# Fitting a minibinder to a charged patch on a ferric uptake regulator

A surface rich in lysine, arginine and asparagine is awkward to bind, because a partner must compensate for the water it strips from each polar group. This site, on the ferric uptake regulation protein of a Phycisphaerae bacterium, mixed such groups with an alanine and a tyrosine ring.

Target sequence: MTPTDPISALPKAQSMAPLCSVFRRYLKSQGLKYTTERADVLDAIIARDGLFEAEELLLELRKRGQRVSKATTYRTINLLQNAGIIVQALFDSKQSHYQLIYGKEPRDHMVCMKTGRLVEFQSAELTVLRNRICKELGWLPVGHRFQIYAVSPEGQAGKTR

Starting minibinder, 63 residues: QMSRAEEQALFERLASRLEAIEKRVERGSPEEKARFDRIFALFLHFQQQGDLAAFERLFNAAQ

Predicted starting complex, target first:
Amino acid sequence: MTPTDPISALPKAQSMAPLCSVFRRYLKSQGLKYTTERADVLDAIIARDGLFEAEELLLELRKRGQRVSKATTYRTINLLQNAGIIVQALFDSKQSHYQLIYGKEPRDHMVCMKTGRLVEFQSAELTVLRNRICKELGWLPVGHRFQIYAVSPEGQAGKTR
Amino acid sequence: QMSRAEEQALFERLASRLEAIEKRVERGSPEEKARFDRIFALFLHFQQQGDLAAFERLFNAAQ
């Protein structure tokens, strides 16, 4: 018997459209143009390793000599969220955190409600549950994001953000 | 009770207006840029509070 949920049911990374093409198509669907400023923001996000805040991105753009406005930067982040290219990670932080997810292996996250610490993890059981739900409803799974809100050991010991 | 689509449309409308102002004041005085920075911080504050409608009313009244 080979009843294990085959990972081969998931889309392969190389079958996905290039990220810039996905964003360009999304912008076109919104009646917007793929401007140099928007490309600069996207490029800075691609260069990031892991989570980022909008303020960090602004500093990176300034470091590169790219004078993208604050309003353009925040607007571009919002468009990328709506296009499914990045996701917002934290709700109760002073600053919103974002992460590039398009073309990445799905990662689940746990956020400490007291310290703001974000921990990446993977769980075979959660993946199995996702696949089962998709199968029962007749849907093809292409990804997921589980986010757990909890209190870290250091948060339980009194550390705060 | 705004829907997600209504919240998004409001954000886009306000952000577009602020972007136009920012591009204009980029060539302006340090005072104009500082004033824009305060207005943009207020925009982000109301966004974080989920009340961009209130920001829009204040912003329109100040014009």

All structures and binding changes here were computed, and none was confirmed by measurement. Each trial mutated the incumbent, the best binder so far.

## Trial 1: D37T+L44R

On binder helix 2, Asp37 formed a salt bridge with target Lys70, and Leu44 rested against target Tyr74. The pair was predicted to hurt binding badly. No reliable binding geometry emerged, perhaps because removing an acid and adding a base suited this positive surface poorly.

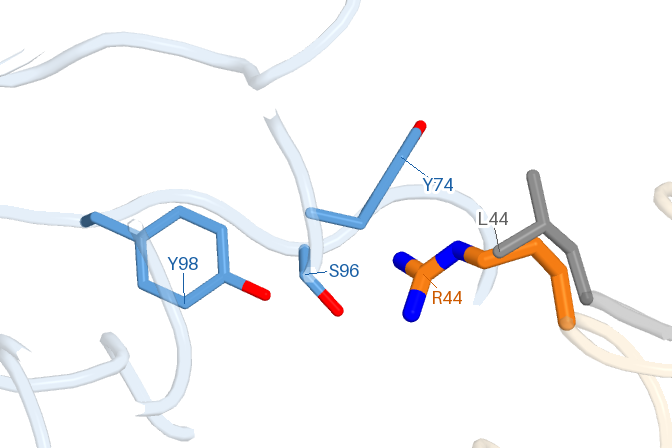
L44R near target Tyr74, Ser96 and Tyr98, with the old side chain gray, the new one orange and target residues blue. These views use one predicted model apiece and draw its polar contacts as dashes; the text counts only contacts that most of the models share.

## Trial 2: D37M+Q48W

Binder Asp37 changed again, alongside Gln48, which hydrogen-bonded to the backbone of target Ser93. Predicted binding suffered greatly, and the binder's placement became uncertain. Methionine could not keep the salt bridge, and tryptophan may have crowded the target loop.

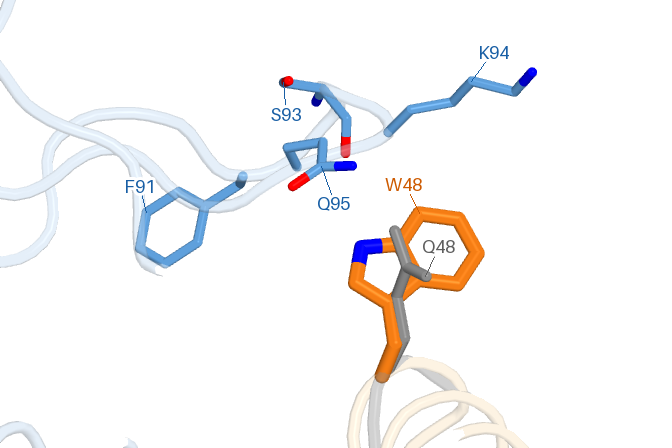
Q48W, overlaid on the incumbent's pose, near target Ser93 and Lys94.

## Trial 3: E19Y+E22Q

On binder helix 1, Glu19 paired with target Arg75 and hydrogen-bonded to Thr72. Binder Glu22 bonded to target Ser69 and the backbone of Lys70 and Ala71. For this pair, modelled binding was far lower, with no dependable complex. Losing both negative charges was a plausible cause.

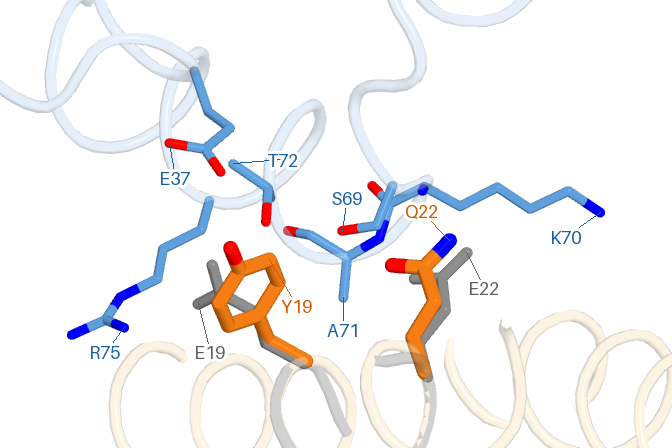
E19Y+E22Q, overlaid on the incumbent's pose, near target Ser69, Thr72 and Arg75.

## Trial 4: E12L+S16T+E22R

Binder Glu12 formed a salt bridge with target Arg75, which binder Ser16 only grazed, while Glu22 held the target backbone. The combination seemed very damaging in the prediction, leaving the pose unresolved. Arginine probably could not replace glutamate as a hydrogen-bond acceptor, though the other mutations may have contributed.

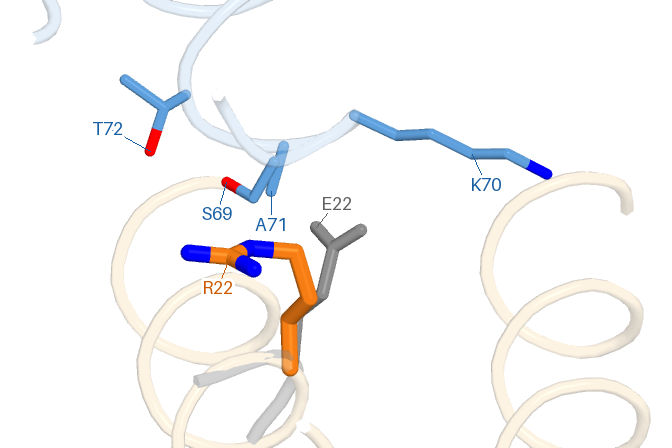
E22R, overlaid on the incumbent's pose, near target Ser69 through Thr72.

## Trial 5: F11Q+A15K+D37E

Binder Phe11 lay against target Arg75 and Asn78, binder Ala15 touched that arginine too, and Asp37 paired with target Lys70. Together the mutations sharply weakened predicted binding. No trustworthy pose remained, possibly reflecting lost aromatic packing or repulsion between the new lysine and Arg75.

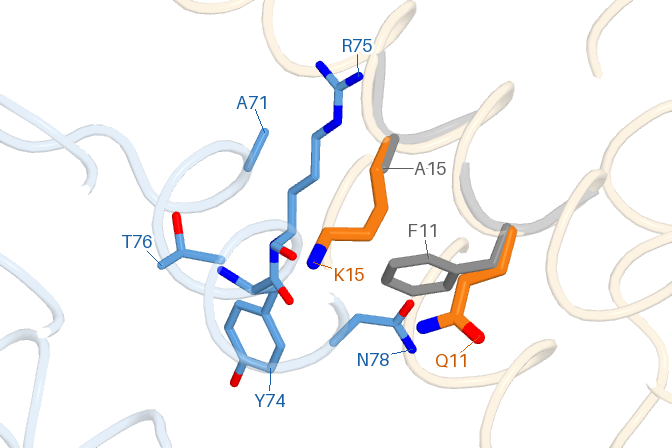
F11Q+A15K, overlaid on the incumbent's pose, near target Arg75 and Asn78.

## Trial 6: M2L+S16A+L58I

Binder Met2, in a loop, and Leu58, on helix 3, had no consistent target contact, while Ser16 brushed target Arg75. For this set, predicted binding was higher, and it became the incumbent.

The new residues engaged the target no more than the old, so their own contacts did not explain the gain. Elsewhere, binder Glu22 gained packing against target Ala71, and binder Lys23 a salt bridge with target Glu37, suggesting a subtle repositioning.

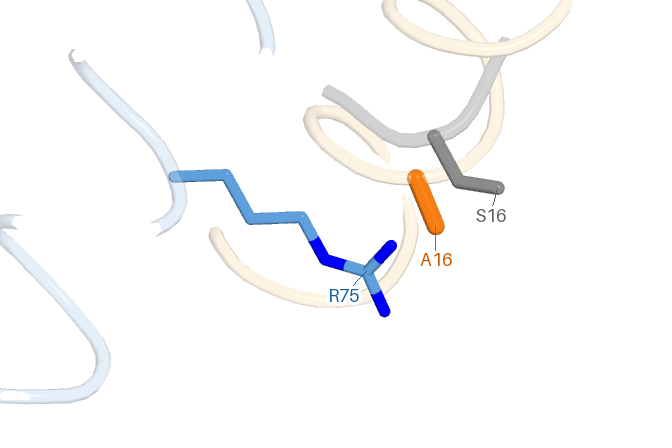
S16A beside target Arg75.

## Trial 7: E22Y+F40S

Binder Glu22 bonded to the start of a target helix, where binder Phe40, on helix 2, covered target Lys70, Ala71 and Tyr74. Replacing both looked severely harmful to computed binding. No convincing complex formed, perhaps because neighbouring polar and nonpolar anchors vanished together.

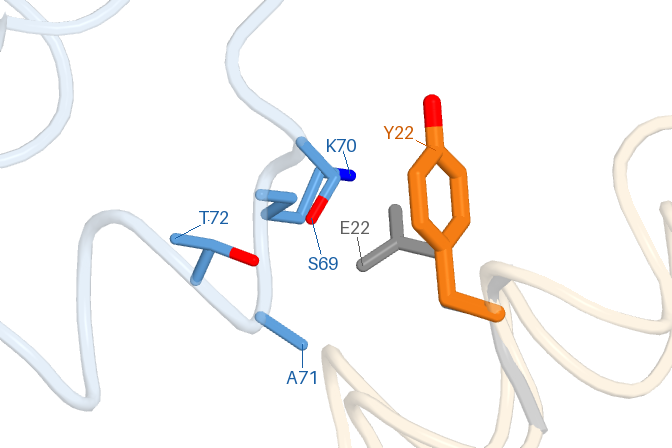
E22Y, overlaid on the incumbent's pose, near target Ser69 through Thr72.

## Trial 8: E22R+F40A

The same binder residues, which both touched target Lys70 and Ala71, now became arginine and alanine. Predicted binding again fell steeply, without a reliable pose. Both trials removed the carboxylate and the ring, so the cost of each loss remained unknown.

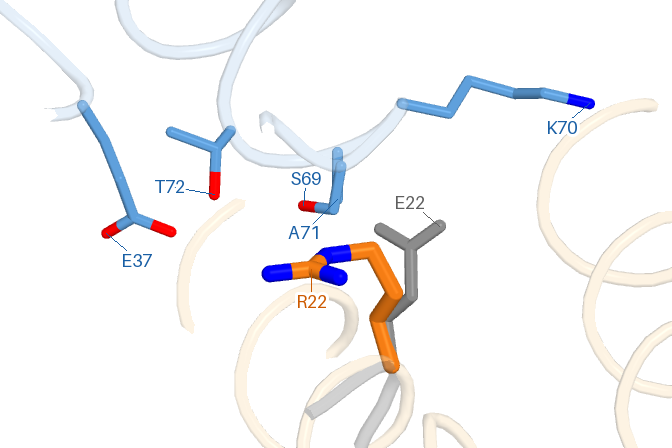
E22R, overlaid on the incumbent's pose, near target Glu37, Ser69 and Lys70.

## Trial 9: E12S+A15L

Binder Glu12 and Ala15 both met target Arg75, through a salt bridge and packing respectively. For this pair, predicted binding was far higher, and both mutations were carried forward.

Binder Ser12 hydrogen-bonded to target Asn78, while Leu15 reached across target Tyr74, Arg75 and Asn78. Leucine probably filled space that alanine had left open; even arginine offers a hydrocarbon stem to lean on. Together, these contacts apparently outweighed the lost salt bridge.

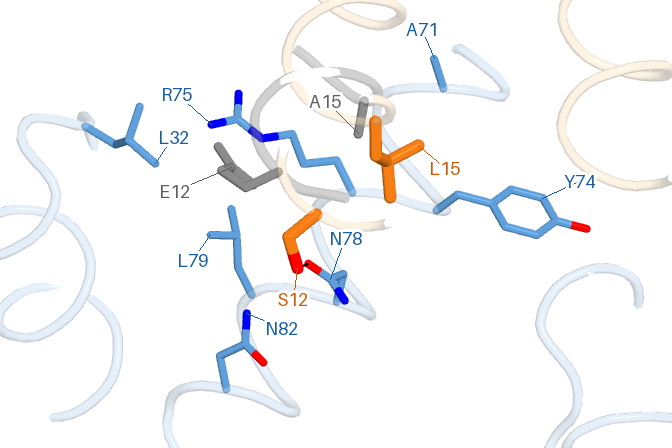
E12S+A15L near target Tyr74, Arg75, Asn78 and Asn82.

## Trial 10: L18W+L44I

Binder Leu18, on helix 1, skimmed target Ala71, and Leu44 sat against target Tyr74. The pair was predicted to cost a great deal of binding, and no clear placement survived. Tryptophan may have been too bulky, or isoleucine's branching near the backbone may have spoiled the fit.

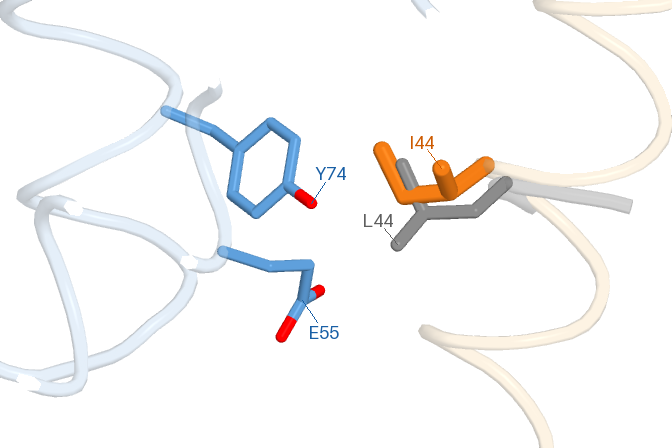
L44I near target Glu55 and Tyr74.

## Trial 11: L18H+F36W

Binder Leu18 and Phe36, the latter on helix 2, made only glancing contact with target Ala71. Changing them hurt modelled binding greatly and left the pose uncertain. Such faint contacts hardly explained this; packing between the binder's own helices may have suffered.

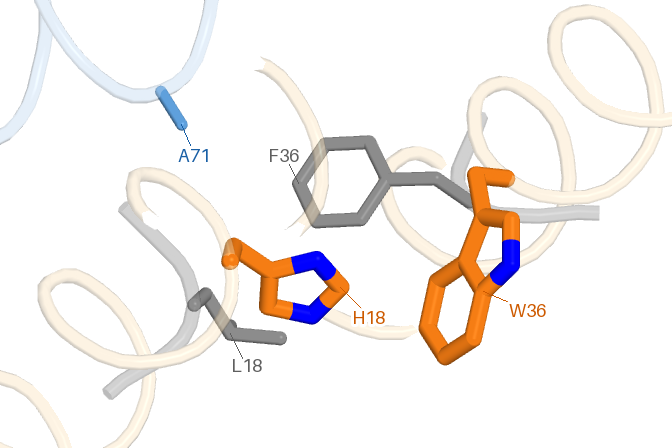
L18H+F36W near target Ala71.

## Trial 12: F11Y+F46Y

Binder Phe11 now leaned on target Asn78, while Phe46, on helix 2, had no lasting target contact. With both tyrosines, predicted binding was higher, giving a new incumbent. Tyr11 kept the same contact and Tyr46 gained none, so the benefit of the added hydroxyls was unexplained.

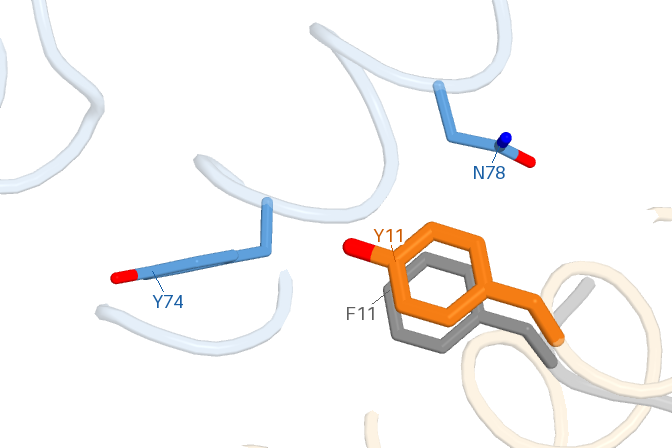
F11Y near target Tyr74 and Asn78.

## Trial 13: E19Q+L44F

Binder Glu19 by now bridged target Arg38 and Arg75 and bonded to Thr72, while Leu44 still touched target Tyr74. These mutations appeared to damage predicted binding heavily, with no credible pose. Glutamine kept roughly the shape but lost the charge, a likely cost, although the larger ring at position 44 could also have interfered.

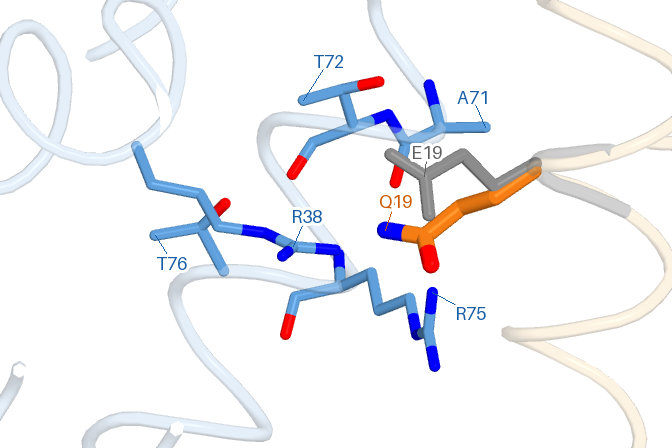
E19Q, overlaid on the incumbent's pose, near target Arg38, Thr72 and Arg75.

## Trial 14: S12E+L15A+L44Q

Binder Ser12 hydrogen-bonded to target Asn78 and Asn82, Leu15 spanned target Tyr74, Arg75 and Asn78, and Leu44 shared that tyrosine. The set weakened predicted binding greatly, although a pose persisted.

Binder Glu12 regained its salt bridge with target Arg75, Ala15 touched only that arginine, and Gln44 still met target Tyr74. Binder Gln8 gained a hydrogen bond to target Asn82, but binder Glu19 lost some packing and Glu22 its bond to the backbone of target Thr72. Undoing trial 9 probably loosened the interface, with L44Q's share unknown.

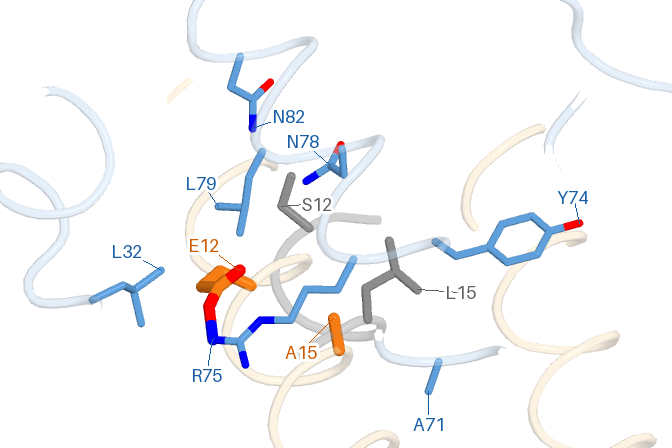
S12E+L15A near target Tyr74, Arg75, Asn78 and Asn82.

## Trial 15: S12I+L15V+L44Y

The same binder positions changed: the serine bonded to the target asparagines, and the leucines touching target Tyr74. For this set, expected binding was far lower, and the binder could not be placed reliably. Isoleucine lacked serine's hydroxyl, valine had less reach than leucine, and tyrosine added bulk; any of these could have mattered.

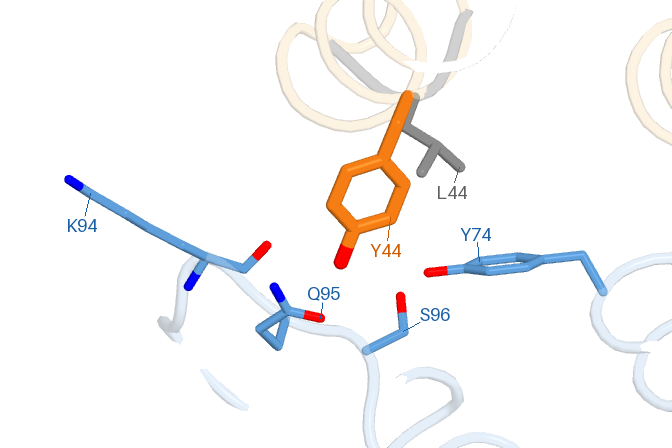
L44Y, overlaid on the incumbent's pose, near target Tyr74 and Lys94.

## Trial 16: R4I+E26D

At opposite ends of binder helix 1, Arg4 grazed target Leu90 and Glu26 grazed target Ser69. The pair seemed not to matter for predicted binding, so the incumbent stayed. Neither replacement held a persistent contact, suggesting that these peripheral touches contributed little.

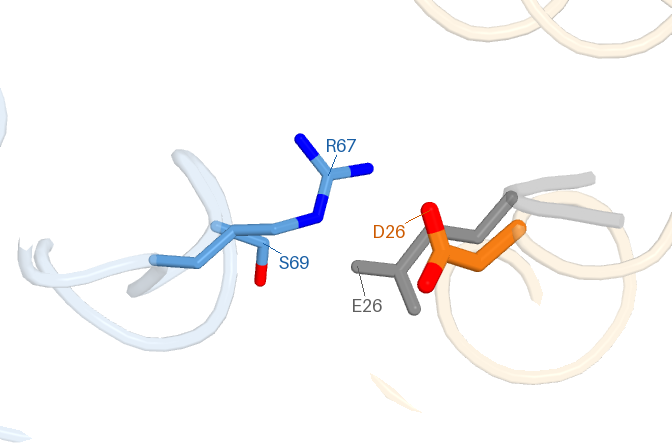
E26D near target Arg67 and Ser69.

## The best design and what the target wanted

The best design came from trial 12 and carried M2L+F11Y+E12S+A15L+S16A+F46Y+L58I. It was predicted to bind far better than the start, with a confidently modelled interface.

Final sequence: QLSRAEEQALYSRLLARLEAIEKRVERGSPEEKARFDRIFALFLHYQQQGDLAAFERIFNAAQ

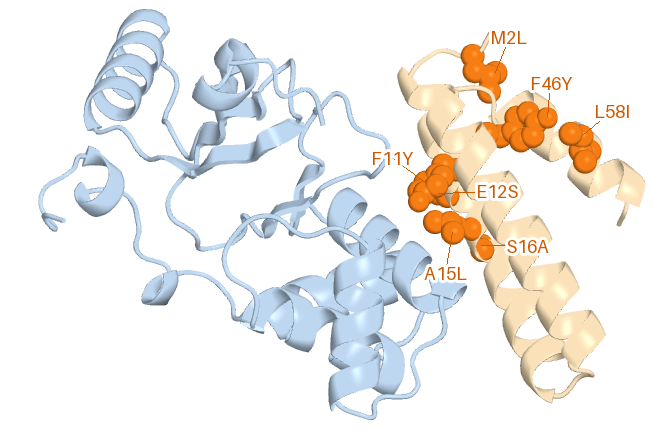
The final complex, with the target pale blue, the binder pale orange and side chains that differ from the start as orange spheres.

The predictions favored glutamates at binder positions 19 and 22. The first engaged target Arg38, Arg75 and Thr72. The second bonded to target Ser69 and the backbone of Lys70 through Thr72, probably capping the free NH groups at that helix's start. Charge seemed to matter locally, since binder Lys23 paired with target Glu37, and the acid at position 12 was dispensable.

They also favored a small hydrogen-bonding serine at binder position 12, facing target Asn78 and Asn82, together with leucine at 15. Binder Leu15, Phe40 and Leu44 supplied nonpolar packing around target Tyr74. Binder Tyr11 and Ala16 rested on target Asn78 and Arg75 respectively, and binder Gln48 bonded to the backbone of target Lys94.

They disfavored combinations that removed binder Glu19, Glu22 or Phe40, shortened Leu15, or replaced Leu18, Asp37 or Leu44. Because no mutation was tried alone, these preferences were firmer for the combinations than for any single side chain.